Biochemist: The target is a histidine triad (HIT) family protein from Actinomycetes: MRLHCPFCRIVAGREPARVVHRTARTTAFLPLRPATPGHTLVVPNTHVPDFFAVEPALAATLTRAVLEVATAVRAALDPAGMNIVSSAGKAASQSVYHLHTHVVPRWAADRMGAIWPPPEETDDRTQDEIAERIRAATLTAPPTSR

The starting minibinder is: MSLVEEIDEYGDIEKSKVFGIIDENGEFQIYLILLYELNGKKKVGVFKWDDDKNDFVLIKTYKPEEAEKVVKEYAKKSVHPQ

Structure prediction before any mutation:
């Protein structure tokens, strides 16, 4: 636990938040300034800085919690769609370095707008090279649990 | 030991908020605001993430009664949900 981390404090009950779901390993709460109605954050109860630091069994537990929360949000608010987002690093606009997954309900013309840039043409040779580099990296990556 | 680590270890933290703000150069900056007590002194500290140090660095302090005002000022400028 890192006491200056605002999400650690919420998990521990040391900072007020609109907590909507809690288990032994996960906590879900509404952000201070939601992107859309029903925007919800799902976090591990332990301090893990981002997606790349999470242990595989905890990652699986977090995924189940996200599904439970997203299902509840969908049932409660009947959105037209939903985004599930995890950001790692400053370049992805991560500001709290405690892993959190955004459940973001969507409606046509909501305030969040499009998440993808306009498409650009790409070079087939460049794409083939990138794909091969990724394939090679998966062969040396540690195996994940079943 | 950084000041944030010292506050975590030896201090008491009453409030903690983090905000992401696009600065005048168009760059994403991260601020941590703590209402804390350390060595018998209660303060509001504004810390900025320093990429080179991989840590928060204190940039300004305020009196503890100003905590809500400071949080509101940074929240207004934030482009990121909390």
């Amino acid at each position: 636990m890192r006491l200056h981390c605002p999400f650690c404090r919420i998990v521990a009950g040391r900072e007020p938040a609109r907590v909507v779901h809690r288990t032994a390993r996960t906590t879900a709460f509404l952000p201070l300034r939601p992107a859309t109605p029903g925007h919800t954050l799902v976090v591990p109860n332990t301090h893990v800085p981002d997606f790349f630091a999470v242990e595989p069994a905890l990652a699986a537990t977090l995924t189940r919690a996200v599904l439970e929360v997203a299902t509840a949000v969908r049932a409660a608010l009947d959105p037209a769609g939903m985004n599930i987002v995890s950001s790692a690093g400053k370049a992805a606009s991560q500001s709290v370095y405690h892993l959190h997954t955004h459940v973001v309900p969507r409606w046509a013309a909501d305030r969040m707008g499009a998440i993808w840039p306009p498409p650009e043409e790409t070079d087939d040779r460049t794409q083939d090279e990138i794909a091969e580099r990724i394939r090679a990296a998966t062969l040396t990556a540690p195996p994940t649990s079943r | 030991m950084s000041l944030v680590e010292e506050i975590d270890e030896y201090g008491d933290i009453e409030k903690s908020k983090v905000f992401g703000i696009i600065d005048e150069n168009g760059e994403f900056q991260i601020y941590l605001i703590l209402l804390y007590e350390l060595n018998g002194k209660k303060k509001v500290g504004v810390f900025k993430w320093d990429d080179d140090k991989n840590d928060f660095v204190l940039i300004k302090t305020y009196k503890p009664e100003e905590a809500e005002k400071v949080v509101k000022e940074y929240a207004k400028k934030s482009v990121h949900p909390q």

Structural biologist: Every structure and outcome here is a computed prediction, with no experiment to confirm it.

Biochemist: Does the binder mutant V4K+F28S+I30V+P81I hold the target more firmly than the starting sequence?

Structural biologist: No, far less firmly, by prediction. Binder F28 and I30 originally lie against target K90 and S95, so shrinking both may hollow out that patch. The mutant cannot be placed reliably, and any of its mutations could contribute.

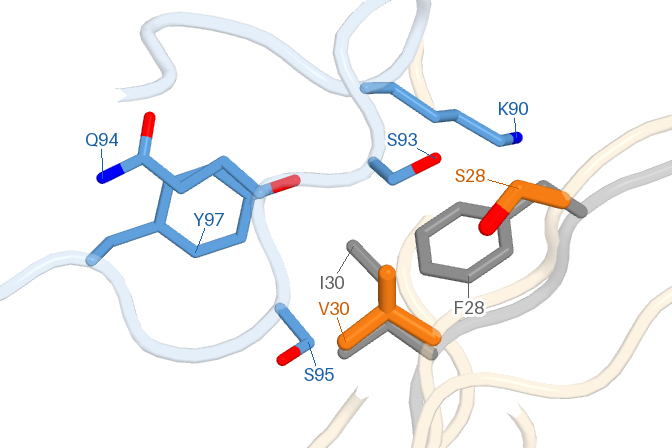
F28S+I30V near target K90, S95 and Y97, with old side chains gray, new ones orange and target residues blue. These views use one predicted model apiece and draw its polar contacts as dashes; the text counts only contacts that most of the models share.

Biochemist: Is D8Y+S16A+S78A+H80I a stronger or weaker binder than the parent sequence?

Structural biologist: Much weaker, as modelled, with no dependable bound arrangement. Binder D8 and S16 normally hydrogen-bond to target H4, and binder H80 to target S93 and S95. Replacing these polar partners together probably costs too much.

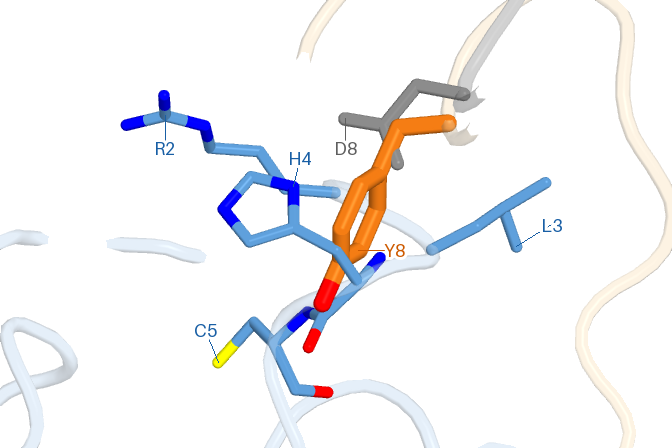
D8Y overlaid on the parent's pose, near target R2, L3 and H4.

Biochemist: Is I13V+S16I+L32F+A75Q bad news for binding?

Structural biologist: Yes, the prediction is very bad. Binder I13, S16 and L32 surround target H4. Extra bulk at 16 and 32 might crowd that histidine, though the new contacts are uncertain.

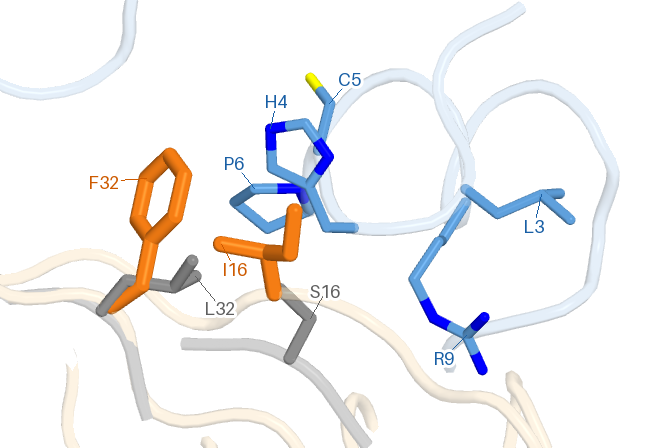
S16I+L32F overlaid on the parent's pose, near target H4 and P6.

Biochemist: Does I59V+Q82W bind more tightly or more loosely?

Structural biologist: Neither; predicted affinity roughly matches the parent sequence, which stays. Binder position 82 trades a backbone hydrogen bond with target L32 for tryptophan packing against target F7, V96, H100 and H102, plus a hydrogen bond to S95. Binder position 59 makes no lasting contact. The contacts don't explain the lack of gain.

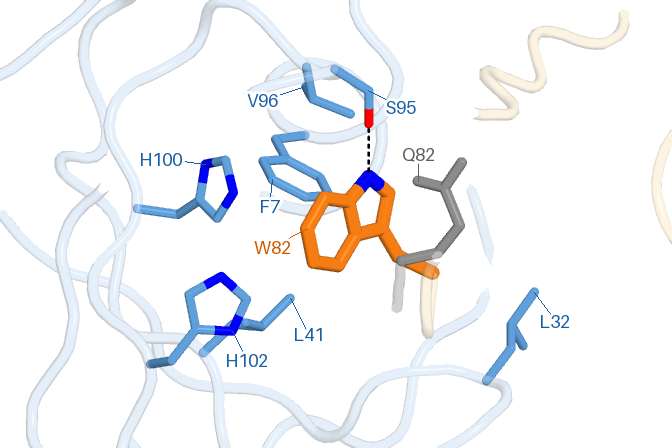
Q82W among target F7, V96, H100 and H102.

Biochemist: Does E14D+G20R leave the target more firmly bound?

Structural biologist: No, the expected hold is far weaker, and the placement unclear. Binder G20 only grazes target S95, and arginine may not fit where glycine sits. The change at binder E14, whose backbone bonds to target R9, could also matter.

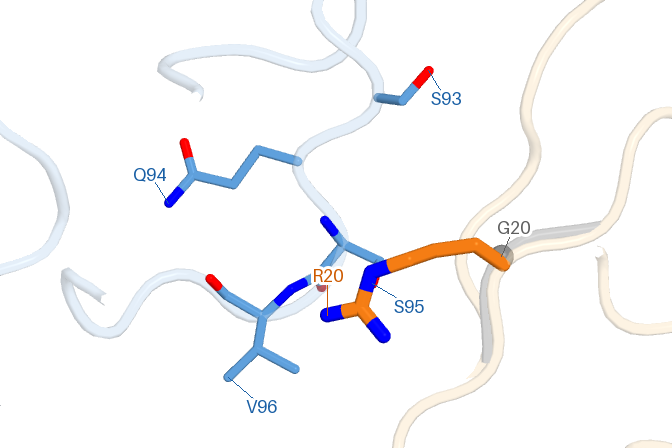
G20R overlaid on the parent's pose, near target S93 through V96.

Biochemist: Which describes F28E alone, stronger or weaker?

Structural biologist: Far weaker in the prediction, which finds no trustworthy complex. The binder's phenylalanine covers target K90, S93 and S95. Glutamate could in principle pair with the lysine, but this patch apparently needs the ring's broad surface more than a charge.

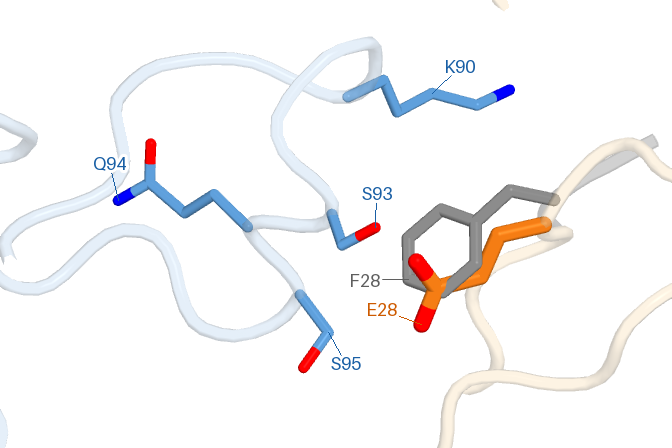
F28E overlaid on the parent's pose, near target K90, S93 and S95.

Biochemist: Does S16A+K17A+L34I+P81Y spell trouble for binding?

Structural biologist: No, it is predicted to be about neutral, and isn't kept. Binder A16 rests against target H4 instead of hydrogen-bonding to it, and the salt bridge from binder K17 to target E15 disappears. Binder I34 and Y81 merely brush the target. The lost interactions seem dispensable, at least in this combination.

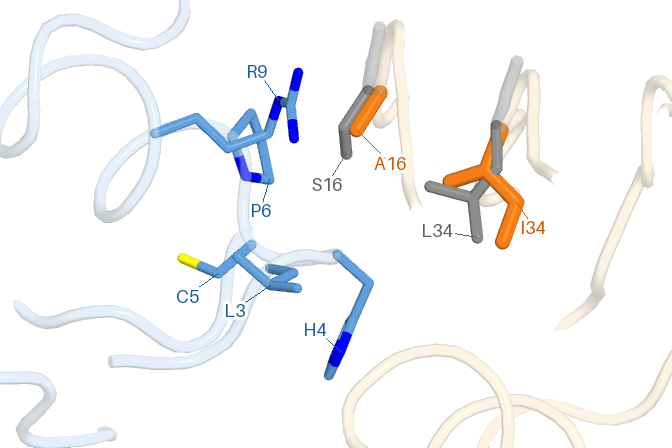
S16A+L34I near target H4 and P6.

Biochemist: Is E14D+F28I tighter or looser than the parent sequence?

Structural biologist: Much looser, as computed, with no clear docking position. Isoleucine is hydrophobic but branched, and may not reproduce the flat ring's fit against target K90 and S95. That agrees with F28E, although E14D could share the blame.

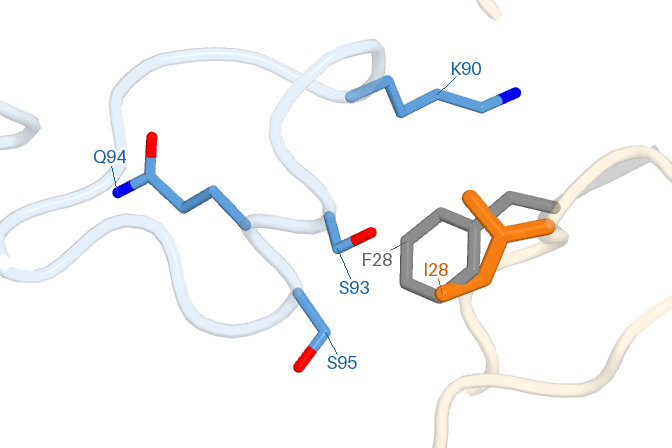
F28I overlaid on the parent's pose, near target K90, S93 and S95.

Biochemist: Does S16Y+A75S grip the target more firmly?

Structural biologist: No, far less firmly in the model, and its contacts cannot be assigned. Binder S16 sits close against target H4 and P6, where tyrosine is probably too large. Binder A75 bonds to target R33 through its backbone, which serine could also do.

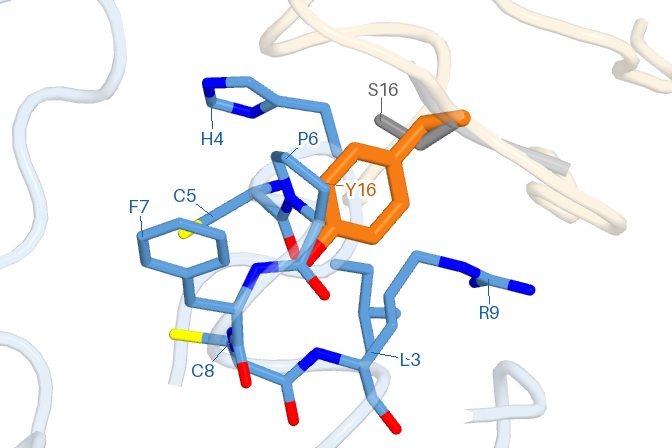
S16Y overlaid on the parent's pose, near target H4, P6 and R9.

Biochemist: Is I33V+Q82W a stronger binder or a weaker one?

Structural biologist: Stronger, by prediction, and it becomes the parent sequence. Binder W82 again nestles against target F7, V96, H100 and H102, while binder P81 gains backbone hydrogen bonds with target L32 and R33. Binder V33 has no steady contact, but since Q82W was neutral alongside I59V, tryptophan alone cannot take the credit.

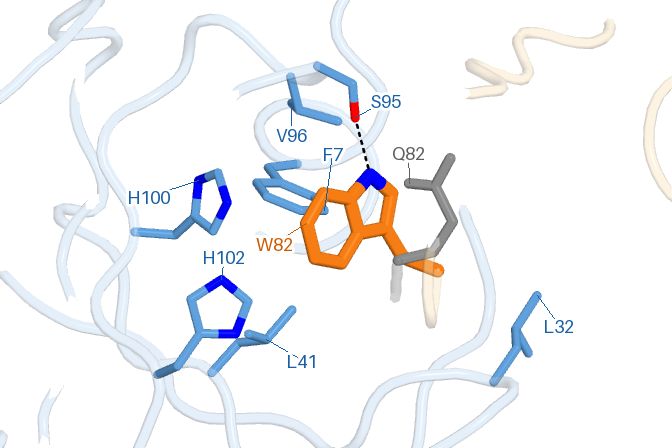
Q82W beside target F7, L32, V96, H100 and H102.

Biochemist: Is A67V bad news for that new parent sequence?

Structural biologist: Neither good nor bad, as modelled, so it is set aside. Position 67, in the binder's second helix, stays off the target with either side chain.

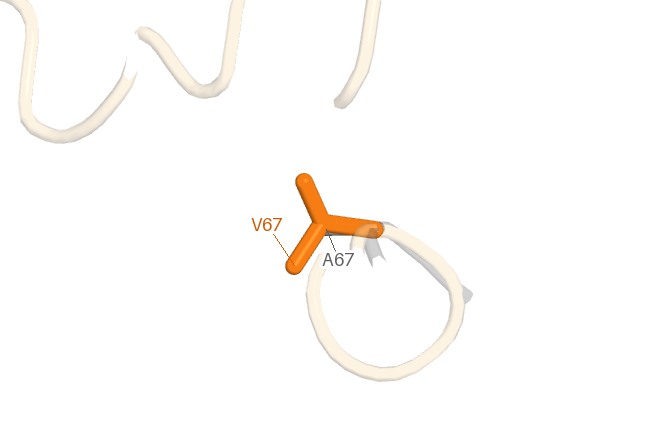
A67V, with no target residue close enough to draw.

Biochemist: Does I30A+K63P+A67V+H80D tighten or loosen binding?

Structural biologist: It tightens predicted binding, and all four mutations carry forward. Binder A30 still touches target S95 but lets go of K90 and Y97. Binder D80 keeps hydrogen bonds to target R33 and S95, and its negative charge may suit the nearby arginine. Binder positions 63 and 67 lie outside the interface. No single mutation can be credited.

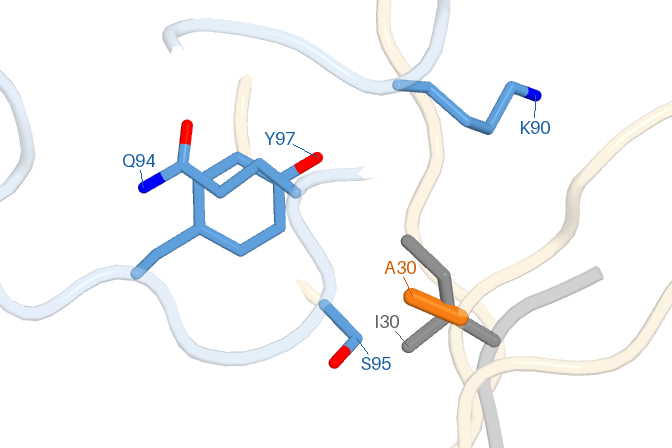
I30A near target K90, S95 and Y97.

Biochemist: Does P81Q give a firmer hold?

Structural biologist: No, the computed hold is less firm. Glutamine reaches target A35 but loses proline's packing against target P31 and backbone bond with target L32. Neighboring binder W82 loses target S95, H100 and H102. Proline's rigidity probably keeps the tail positioned so that tryptophan seats properly.

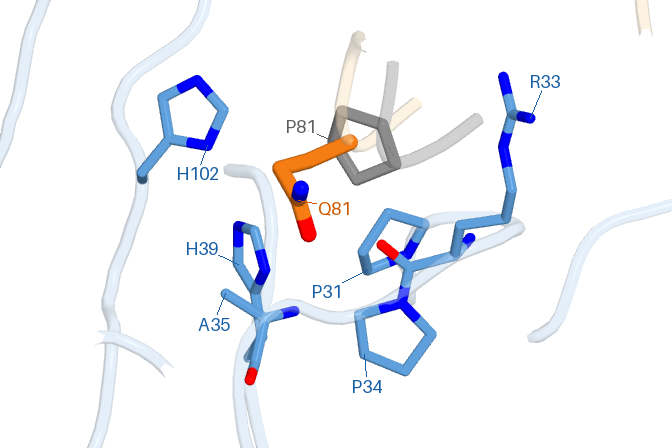
P81Q near target P31, R33, A35 and H39.

Biochemist: Is D8E+A30I+S78A+D80F stronger or weaker?

Structural biologist: Far weaker, the prediction says. Binder E8 keeps its bonds to target H4 and adds a salt bridge to R2, while binder I30 regains its old packing. But binder A78 and F80 lose the hydrogen bonds to target R33, F80 also loses target S95, and binder P81's backbone pairing goes. The disrupted tail is a plausible cause.

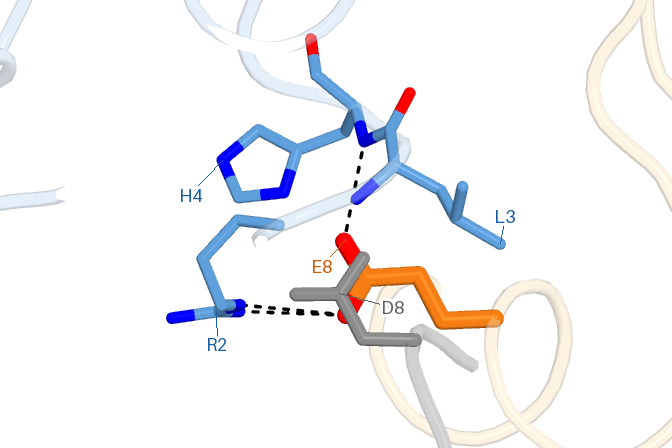
D8E near target R2, L3 and H4.

Biochemist: Is D8M bad news for binding?

Structural biologist: Yes, predicted binding falls sharply. Methionine still lies against target R2 and H4, but loses aspartate's hydrogen bonds to the histidine's side chain and backbone. As this mutation comes alone, it suggests that packing cannot replace polar recognition here.

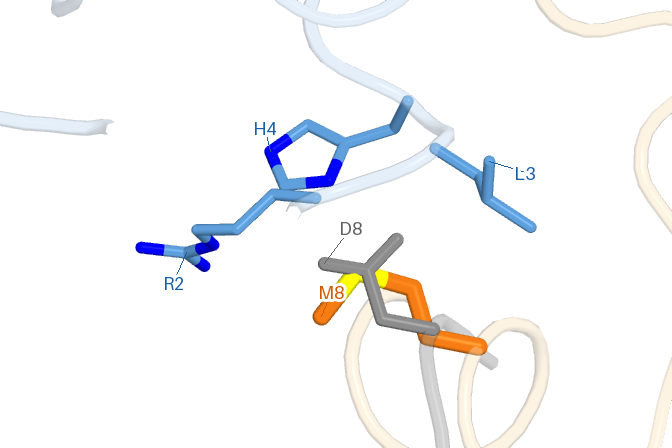
D8M near target R2, L3 and H4.

Biochemist: Is Y10K a tighter or a looser binder?

Structural biologist: Tighter, as modelled, so it joins the parent sequence. Neither tyrosine nor lysine at this site in the binder's first helix consistently touches the target, so the contacts leave the gain unexplained.

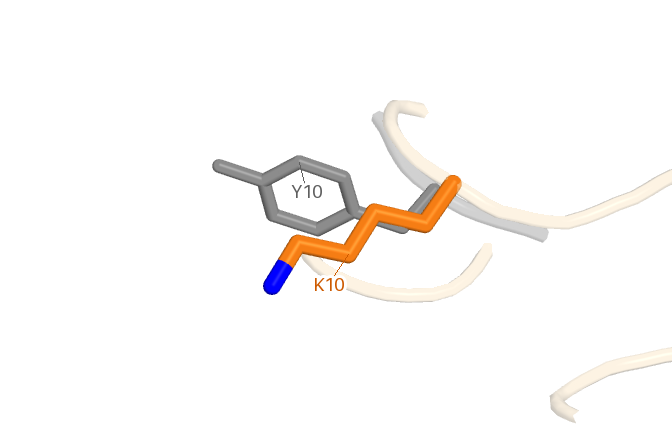
Y10K, with no target residue close enough to draw.

Biochemist: Does D8Y+S16V hold the target more firmly?

Structural biologist: No, far less firmly, by prediction. Binder Y8 engages target M1, R2 and L3 but leaves H4. Binder V16 touches target H4 without hydrogen-bonding, and binder L32 and L34 lose it entirely. The cradle around that histidine appears to come apart.

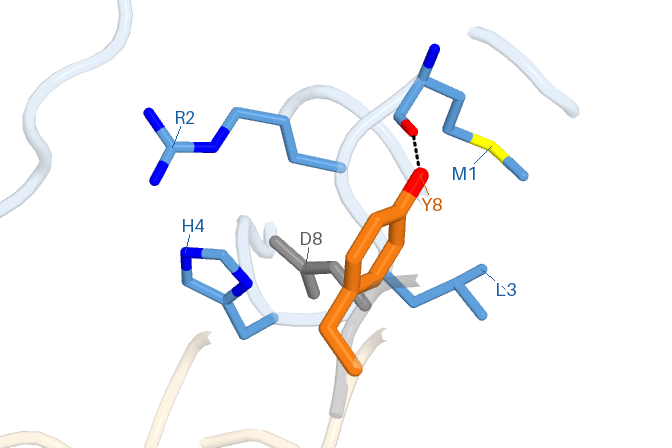
D8Y near target M1, R2, L3 and H4.

Biochemist: Which design comes out best overall?

Structural biologist: The one carrying Y10K+I30A+I33V+K63P+A67V+H80D+Q82W, predicted to bind far better than the start, with a confidently modelled interface: MSLVEEIDEKGDIEKSKVFGIIDENGEFQAYLVLLYELNGKKKVGVFKWDDDKNDFVLIKTYPPEEVEKVVKEYAKKSVDPW

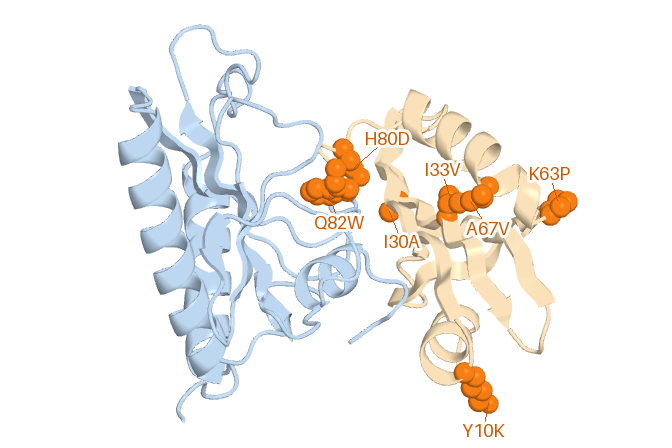
The final complex, with the target pale blue, the binder pale orange and changed side chains as orange spheres.

Biochemist: So what does this target want from a binder?

Structural biologist: The predictions favor engaging three regions. At target H4, they favor a carboxylate hydrogen-bond partner at binder position 8, with binder V4, I13, L32 and L34 packed around the histidine. Position 16 seems best kept small: alanine is tolerated, whereas every mutant with something bulkier there fares much worse, though always alongside other mutations.

Across target K90 to Y97, they favor the aromatic ring of binder F28, with binder Q29 and D51 as polar partners for the lysine and binder W49 and F56 against the tyrosine. Binder position 30 can be as small as alanine.

In the binder's tail, they favor small polar residues at 78 and 80 near target R33 and S95, proline at 81 pairing its backbone with target L32 and R33, and tryptophan at 82 against target F7, L41, V96, H100 and H102.

They argue against hydrophobic replacements at binder position 8 and probably 80, losing the ring at 28 or the proline ahead of W82, and perhaps adding bulk at 20.